# Designing a nanobody against a polymerase nucleotidyl transferase domain

The target is a polymerase nucleotidyl transferase domain-containing protein from Thermoprotei.

Target sequence: MLRDWTKYAEAIARAVRELLPEARIYVFGSVVTGKAVGSSDVDILVVTRELPRLHLERARIKALVEERCGLPHYHPFEIHLVTPDEAEPFLRRGKVVELLI

Starting nanobody, numbered sequentially along the chain: QVKLEESGGGSVQAGGSLRLSCAASGHIYEILWMGWFRQVPGKEREGVARILPPIGIPWYADSVRDRFTISQDNAKNTVYLQMNSLKLEDTAIYYCTLYVKLSPYSGYPERVWGQGTQVTVSS

In silico complex, binder last:
């Protein structure tokens, strides 16, 4: 899983764009800095204005994305759904890679 | 191909109500996103409201929140926009749009646009 994270990150990005077509999608964390270990998460940031205000509704969108990605039972991906204003702290983290799907 | 049948537009006095409908027909595997954009002449299209048919979660632009309600009838591939307490600034061309998959093996969803429906709010 972790060795092929770009393949799975692209699958996640496609599922996100099917459901949130105006979203911008980024990868950050240890996998993009080269410091990933076996317990590391792959952090996916999904940025869009079209998010519901309620956290439970965002969780339902996240679950639908995960369902559509076809990920293995054991996956290291952490998907963060945020508005542009909420994204700023994440984008200030070190190396960030935008996925253009 | 996929066709959108739009209805419900027209003229109304401020404070009034209109209900837009948009029915999709043709060969569709799945509808993932349904909603409206609107355009005032001389301005860019802006998103108004949408619903995600698989889970039924709506989203609204701040300018219409609490006045507009989006709903769906999945059996008819139809989305409705109930527009209440209409204001002069709601005057625009309203475009129904969908993101659809045409087959389970399609690599990319397709966006389909309606022809647009004029909504005019007068004092």
């Amino acid at each position: 899983m972790l060795r092929d994270w770009t393949k799975y990150a692209e699958a996640i990005a496609r599922a996100v764009r099917e459901l949130l077509p105006e979203a911008r999608i980024y990868v950050f964390g240890s996998v993009v800095t080269g410091k990933a270990v076996g317990s590391s998460d792959v952090d996916i940031l999904v940025v869009t204005r079209e998010l519901p205000r309620l956290h439970l509704e965002r969780a339902r969108i996240k679950a639908l994305v995960e369902e559509r990605c076809g990920l293995p039972h054991y996956h290291p991906f952490e998907i963060h759904l945020v508005t542009p204003d909420e994204a700023e702290p994440f984008l200030r983290r070190g190396k960030v890679v935008e996925l253009l799907i | 191909q996929v066709k959108l049948e739009e209805s419900g537009g027209g003229s109304v006095q401020a404070g009034g109500s209109l209900r837009l409908s948009c029915a999709a027909s043709g060969h569709i595997y799945e509808i993932l996103w349904m909603g409206w954009f609107r355009q005032v002449p001389g301005k860019e299209r802006e998103g108004v409201a949408r619903i995600l048919p698989p889970i039924g979660i709506p989203w609204y632009a701040d300018s219409v929140r609490d006045r507009f309600t989006i709903s769906q009838d999945n059996a008819k591939n139809t989305v409705y926009l109930q527009m209440n307490s209409l204001k002069l600034e709601d005057t625009a061309i309203y475009y129904c749009t969908l993101y659809v998959k045409l087959s389970p093996y399609s690599g990319y969803p397709e966006r389909v646009w309606g022809q647009g429906t004029q909504v005019t709010v007068s004092s």

All structures and binding effects described here are computed predictions, not laboratory measurements.

## Step 1: P54F and Y99L

The binder's P54, in CDR2, packs against L64 on a target helix, while Y99, in CDR3, only grazes target R17 and P21. Replacing them with phenylalanine and leucine is predicted to be deleterious, and the starting design remains the baseline. The variant has no reliable pose. Losing proline's backbone constraint may unsettle CDR2, although either substitution could be responsible.

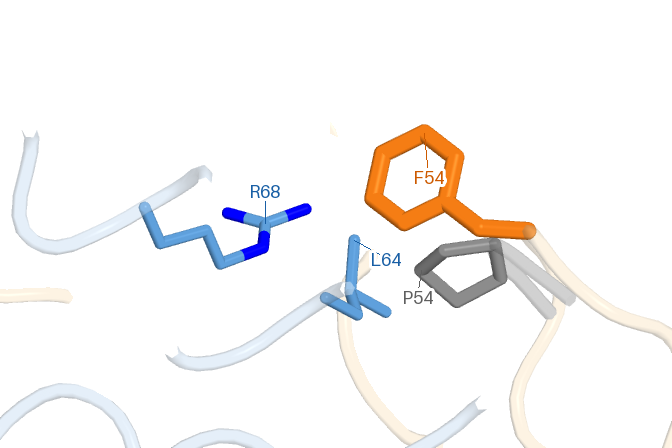
P54F beside target L64 and R68, with the old side chain in gray, the new one in orange and target residues in blue. Each close-up shows one of several predicted models, with close polar atoms joined by dashes; the text follows the consensus of the predictions, so the two can differ.

## Step 2: R50N and I55F

In CDR2, R50 hydrogen-bonds to the backbone of target E50. Binder I55 packs against target R60, I61 and L64, and its backbone hydrogen-bonds to R60. With these substitutions the modelled interface deteriorates sharply, leaving the baseline unchanged. No dependable placement emerges. Asparagine probably lacks arginine's reach, and a phenyl ring may fit the helix surface less well than isoleucine.

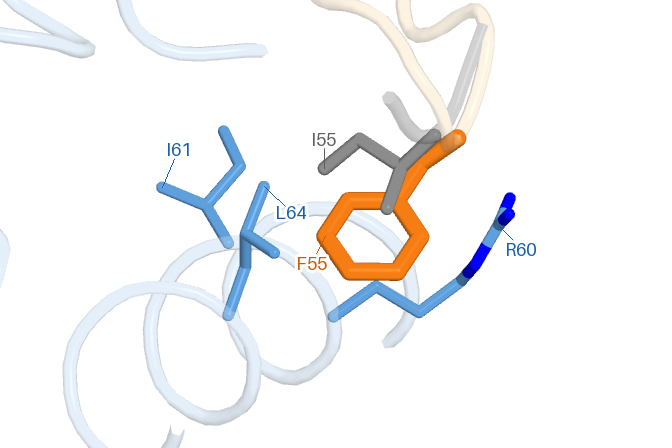
I55F, overlaid on the baseline pose, with target R60, I61 and L64.

## Step 3: L32K and R50L

L32, in CDR1, rests against target E18, and binder R50 donates its hydrogen bond to the target backbone. The pair of substitutions is predicted to be strongly deleterious and is discarded. Lysine could in principle pair with E18, but the docking is too uncertain to show this. A leucine side chain cannot donate a hydrogen bond, which may account for part of the loss.

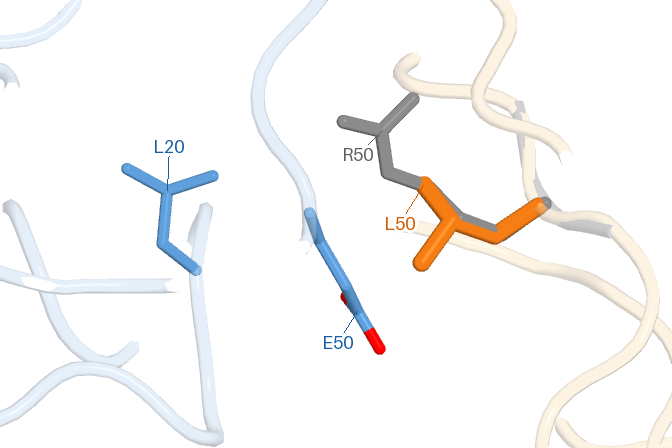
R50L, overlaid on the baseline pose, with target L20 and E50.

## Step 4: E30W and P109Y

E30, in CDR1, forms a salt bridge with target R68, and P109, in CDR3, packs against target E18. When both become large aromatic residues, the modelled interface deteriorates severely, so neither substitution is kept. The binder's position is unresolved. Loss of the charge pair and crowding near E18 are both plausible causes.

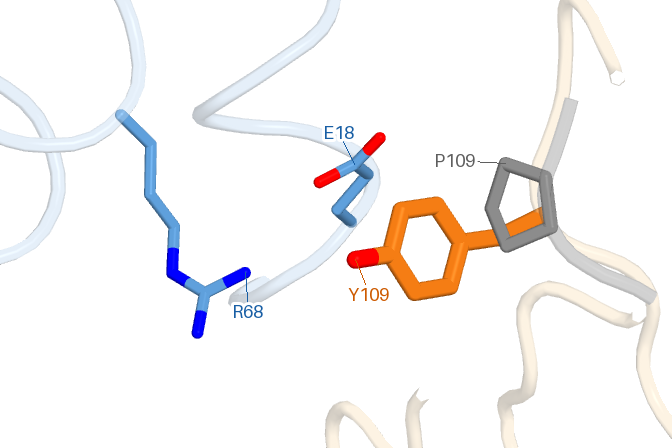
P109Y, overlaid on the baseline pose, with target E18 and R68.

## Step 5: W33Y, L52R and Y99K

W33, in CDR1, packs on target P21 and hydrogen-bonds to target E50. L52, in CDR2, touches target I61, and binder Y99 lies at the fringe of the interface. The combination is predicted to be highly deleterious and is dropped. Without a credible pose, one can only infer that a smaller ring covers less surface, or that charge is unwelcome against the nonpolar I61.

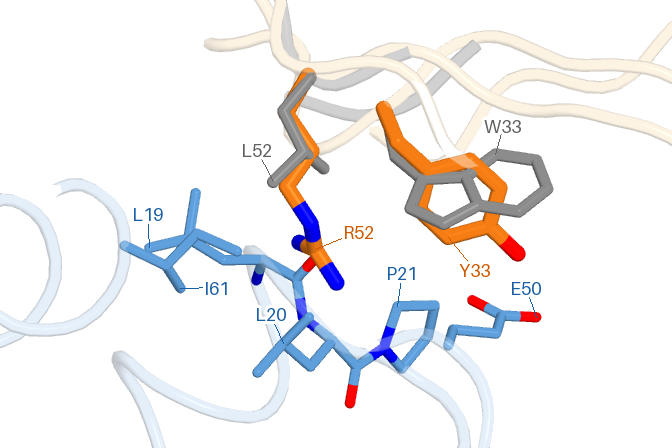
L52R and W33Y, overlaid on the baseline pose, with target L19, L20, P21, E50 and I61.

## Step 6: E30Q and I57L

Binder E30 pairs with target R68, while I57, in CDR2, nestles among target P52, E57, R60 and I61. Both replacements preserve approximate size. The modelled interface deteriorates greatly, and the baseline stands. The variant cannot be placed reliably. Glutamine removes the salt bridge's negative charge and leucine moves the side-chain branch outward, so charge or shape may matter more than volume here.

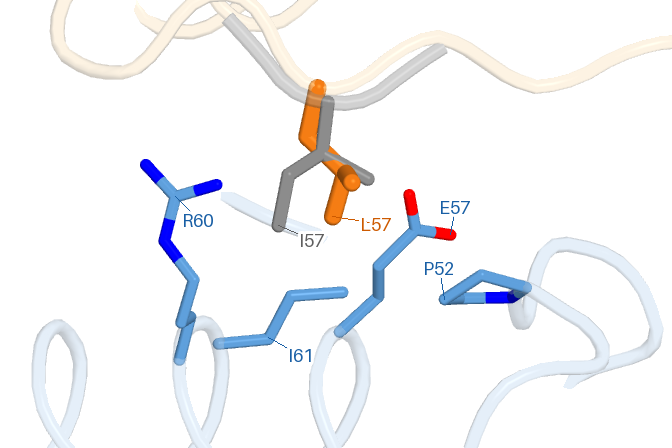
I57L, overlaid on the baseline pose, with target P52, E57, R60 and I61.

## Step 7: I55E and Y99F

Binder I55, which lies against target R60, I61 and L64, becomes glutamate, and the peripheral Y99 loses its hydroxyl. This step is predicted to be deleterious and is not retained. No trustworthy pose results. Although glutamate might pair with R60, burying a carboxylate against I61 and L64 would probably be costly.

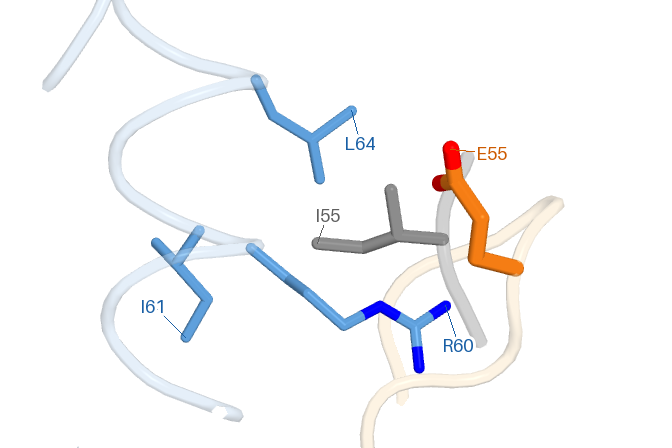
I55E with target R60, I61 and L64.

## Step 8: I57V and P109A

These substitutions trim binder I57, which contacts target P52, E57, R60 and I61, and binder P109, which contacts target E18. The modelled interface improves, and the variant becomes the baseline.

V57 lets go of R60 but keeps its other partners, and A109 only brushes E18. Elsewhere, binder L32 gains packing against target L19 and R68, while binder K101 approaches the like-charged R68. Smaller side chains may let the loops settle differently, but neither substitution can take sole credit.

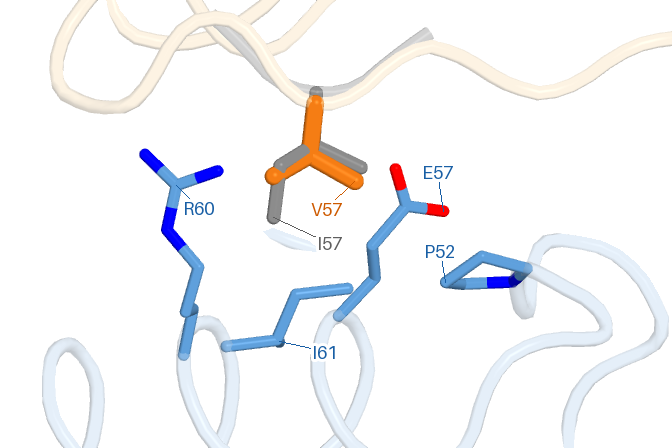
I57V with target P52, E57, R60 and I61.

## Step 9: Y99V, K101Y and Y108R

In the baseline's CDR3, Y99 now packs on target P21, K101 forms a salt bridge with target E18 while lying near R68, and Y108 skims E18. Changing them together is predicted to be strongly deleterious, and the step 8 design stays. The docking becomes uncertain. Loss of the lysine's salt bridge is a plausible contributor, though its effect is not isolated.

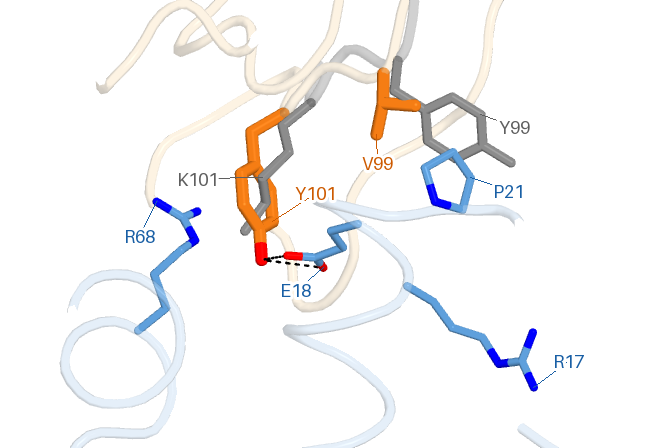
K101Y and Y99V with target R17, E18, P21 and R68.

## Step 10: L32G, L52M and P58N

Binder L32 packs against target E18, L19 and R68, and binder L52 against I61. P58, in CDR2, lightly touches target P52. The modelled interface deteriorates sharply, and these substitutions are set aside. No convincing pose remains. Glycine removes the packing side chain at position 32 entirely, and flexible methionine may be a poor replacement for branched leucine.

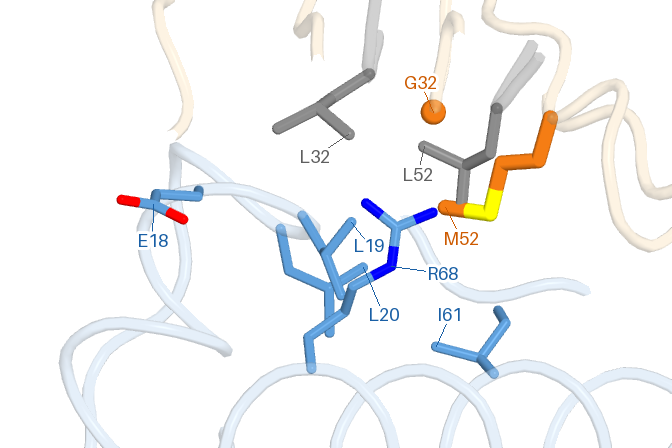
L32G and L52M with target E18, L19, L20, I61 and R68.

## Step 11: I31P, V57I and V100A

Neither I31 in CDR1 nor V100 in CDR3 has a persistent target contact. Binder V57, which touches target P52, E57 and I61, reverts to isoleucine. The step is predicted to be deleterious, so the baseline holds.

I57 regains target R60, while P31 and A100 make no lasting contact. Binder L32 loses target L19 and R68, and binder W33 shifts from P21 to L19, packing against it and hydrogen-bonding to its backbone. These mixed changes do not clearly explain the result.

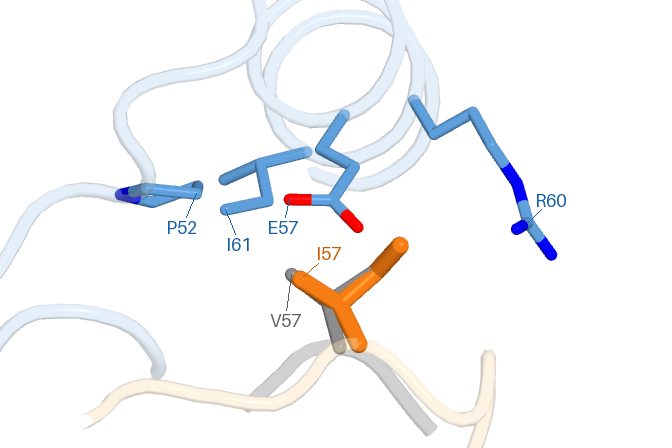
V57I with target P52, E57, R60 and I61.

## Step 12: R50K and Y99R

In this baseline, binder R50 makes both a backbone hydrogen bond and a salt bridge with target E50, and binder Y99 rests on P21. The modelled interface deteriorates, and the pair is rejected.

K50 keeps the salt bridge and packs on E50 but loses the backbone bond, while R99 still meets P21. Binder V57 gains target R60, but W33 loses its hydrogen bond to E50, and L32 loses L19 and R68. Positive charge alone may be insufficient at position 50, where arginine's branched tip offers more hydrogen-bond donors.

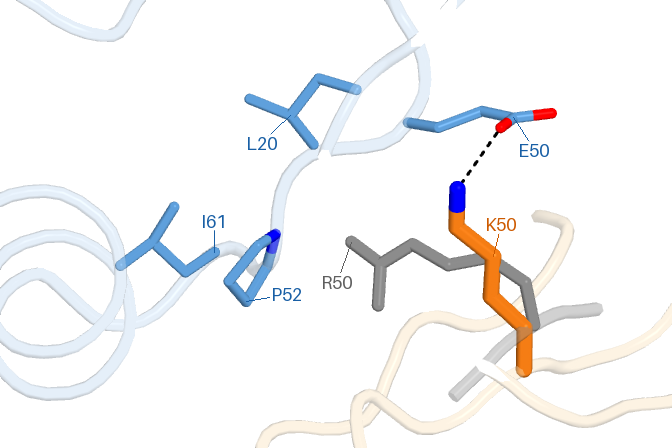
R50K with target L20, E50, P52 and I61.

## Step 13: R50Y and L52Y

Tyrosine replaces both binder R50, the partner of target E50, and binder L52, which packs on target I61. The change is predicted to be severely deleterious and is not adopted. The variant finds no dependable orientation. Tyrosine cannot supply the salt bridge, and neighboring rings may overcrowd this part of CDR2.

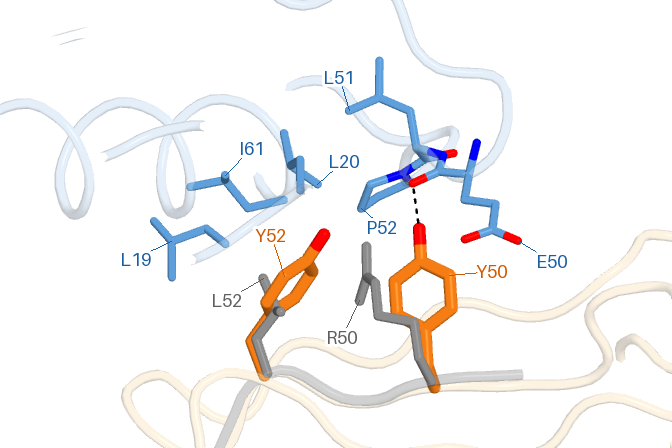
R50Y and L52Y with target L19, L20, E50, L51, P52 and I61.

## Step 14: R50K, V57F and Y108N

Binder R50 engages target E50, V57 fits among target P52, E57 and I61, and Y108 grazes target E18. The modelled interface deteriorates greatly, leaving the baseline in place. The pose is now unreliable. Since R50K retained a pose in step 12, an oversized phenylalanine at position 57 is a reasonable suspect, though the accompanying substitutions differ too.

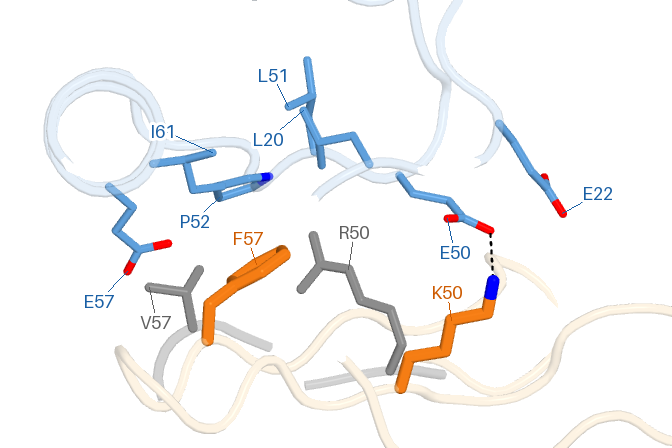
V57F and R50K with target L20, E22, E50, L51, P52, E57 and I61.

## Step 15: P53L and Y108R

P53, in CDR2, has no persistent target contact, and binder Y108 only skims target E18. These substitutions are predicted to be beneficial, and both enter the baseline.

Neither new side chain contacts the target consistently. Binder W33 trades packing on target P21 for a hydrogen bond to the L19 backbone, K101 gains packing on E18, and L32 loses L19 and R68. Similar shifts accompanied the loss in step 11, so contacts do not explain this gain. Y108R also appeared in step 9, which shows the risk of judging a substitution by its group.

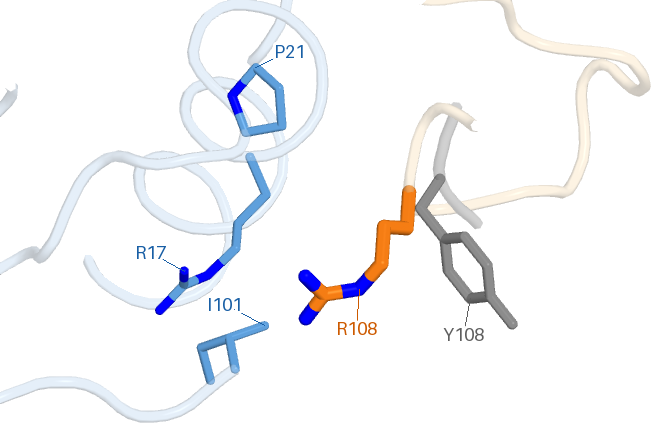
Y108R, with the previous binder overlaid on the new pose, near target R17, P21 and I101.

## Step 16: I31K, G56N and P58G

Binder I31 and G56 make no lasting target contact, while P58 lightly touches target P52 and E57. The modelled interface improves, and this variant is the new baseline.

K31 remains without a partner, N56 brushes target R60, and G58 keeps the same light contacts. Binder E30 also moves near the like-charged target E18. None of this accounts for the gain, which may instead reflect altered CDR2 backbone geometry.

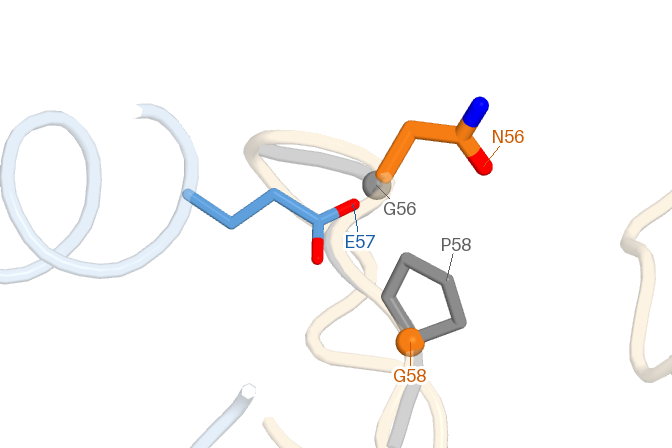
P58G and G56N with target E57.

## Step 17: Y99M, Y105G and S106A

In CDR3, Y99 packs on target P21, whereas Y105 and S106 have no consistent target contact. The combination is predicted to be beneficial and is carried forward.

M99 just touches target E18, and G105 and A106 remain uninvolved. Binder W33 now packs on target L19 and P21, and its hydrogen bond moves from the L19 backbone to that of E18. Binder E30 leaves E18, and V57 loses a contact with R60. Better seating of W33 may underlie the gain. Other replacements of Y99 occurred only in losing combinations, so removing tyrosine is not evidently enough.

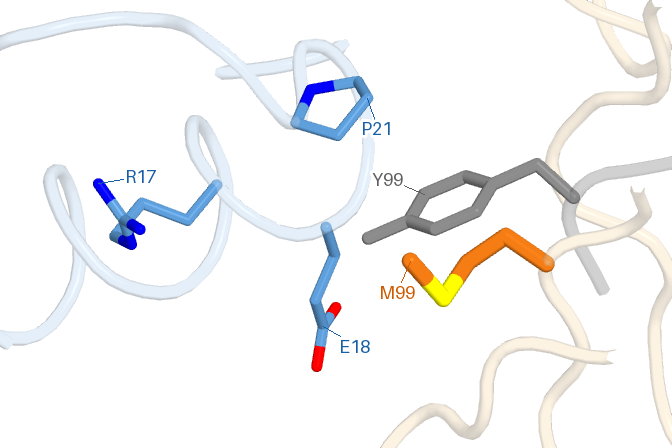
Y99M with target R17, E18 and P21.

## The resulting design

The best design combines steps 8, 15, 16 and 17. Its modelled interface is confidently placed and greatly improved over the start.

Final sequence: QVKLEESGGGSVQAGGSLRLSCAASGHIYEKLWMGWFRQVPGKEREGVARILLPINVGWYADSVRDRFTISQDNAKNTVYLQMNSLKLEDTAIYYCTLMVKLSPGAGRAERVWGQGTQVTVSS

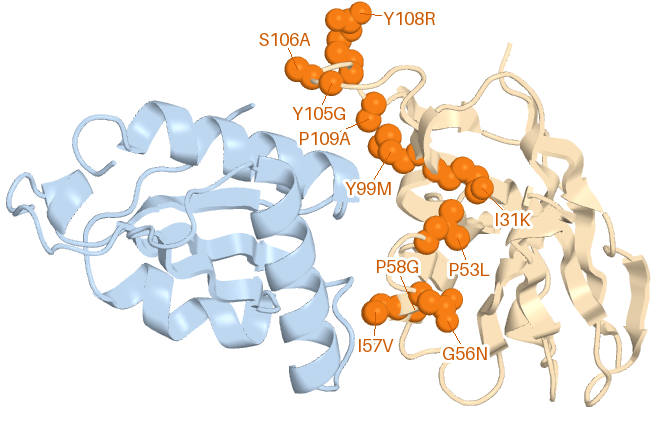
The final complex, with the target in pale blue, the binder in pale orange and side chains that differ from the start as orange spheres.

## What this target wants from a binder

The predictions favor aliphatic side chains against the target's helices: L32 on E18, L52 on L19 and I61, I55 on R60, I61 and L64, and a compact V57 among P52, E57 and I61. The small A109 also packs on E18.

They favor tryptophans that combine packing with hydrogen bonds to the target backbone. Binder W33 covers L19 and P21 and bonds to E18, while W59 covers E50 and L51 and bonds to R49.

They also favor complementary charges, with binder E30 opposite target R68, framework D62 opposite target R53, and R50 opposite target E50. In the final model, that arginine also packs on P21 and hydrogen-bonds to the L19 backbone. Every variant replacing it fares worse, even with lysine.

The predictions argue against aromatic rings at binder positions 52, 55 and 57, charges facing target I61 and L64, and removal of E30 or L32. The gains come from trimming side chains and changing peripheral loop residues while keeping the anchors. Because every step combines substitutions, these preferences remain inferences.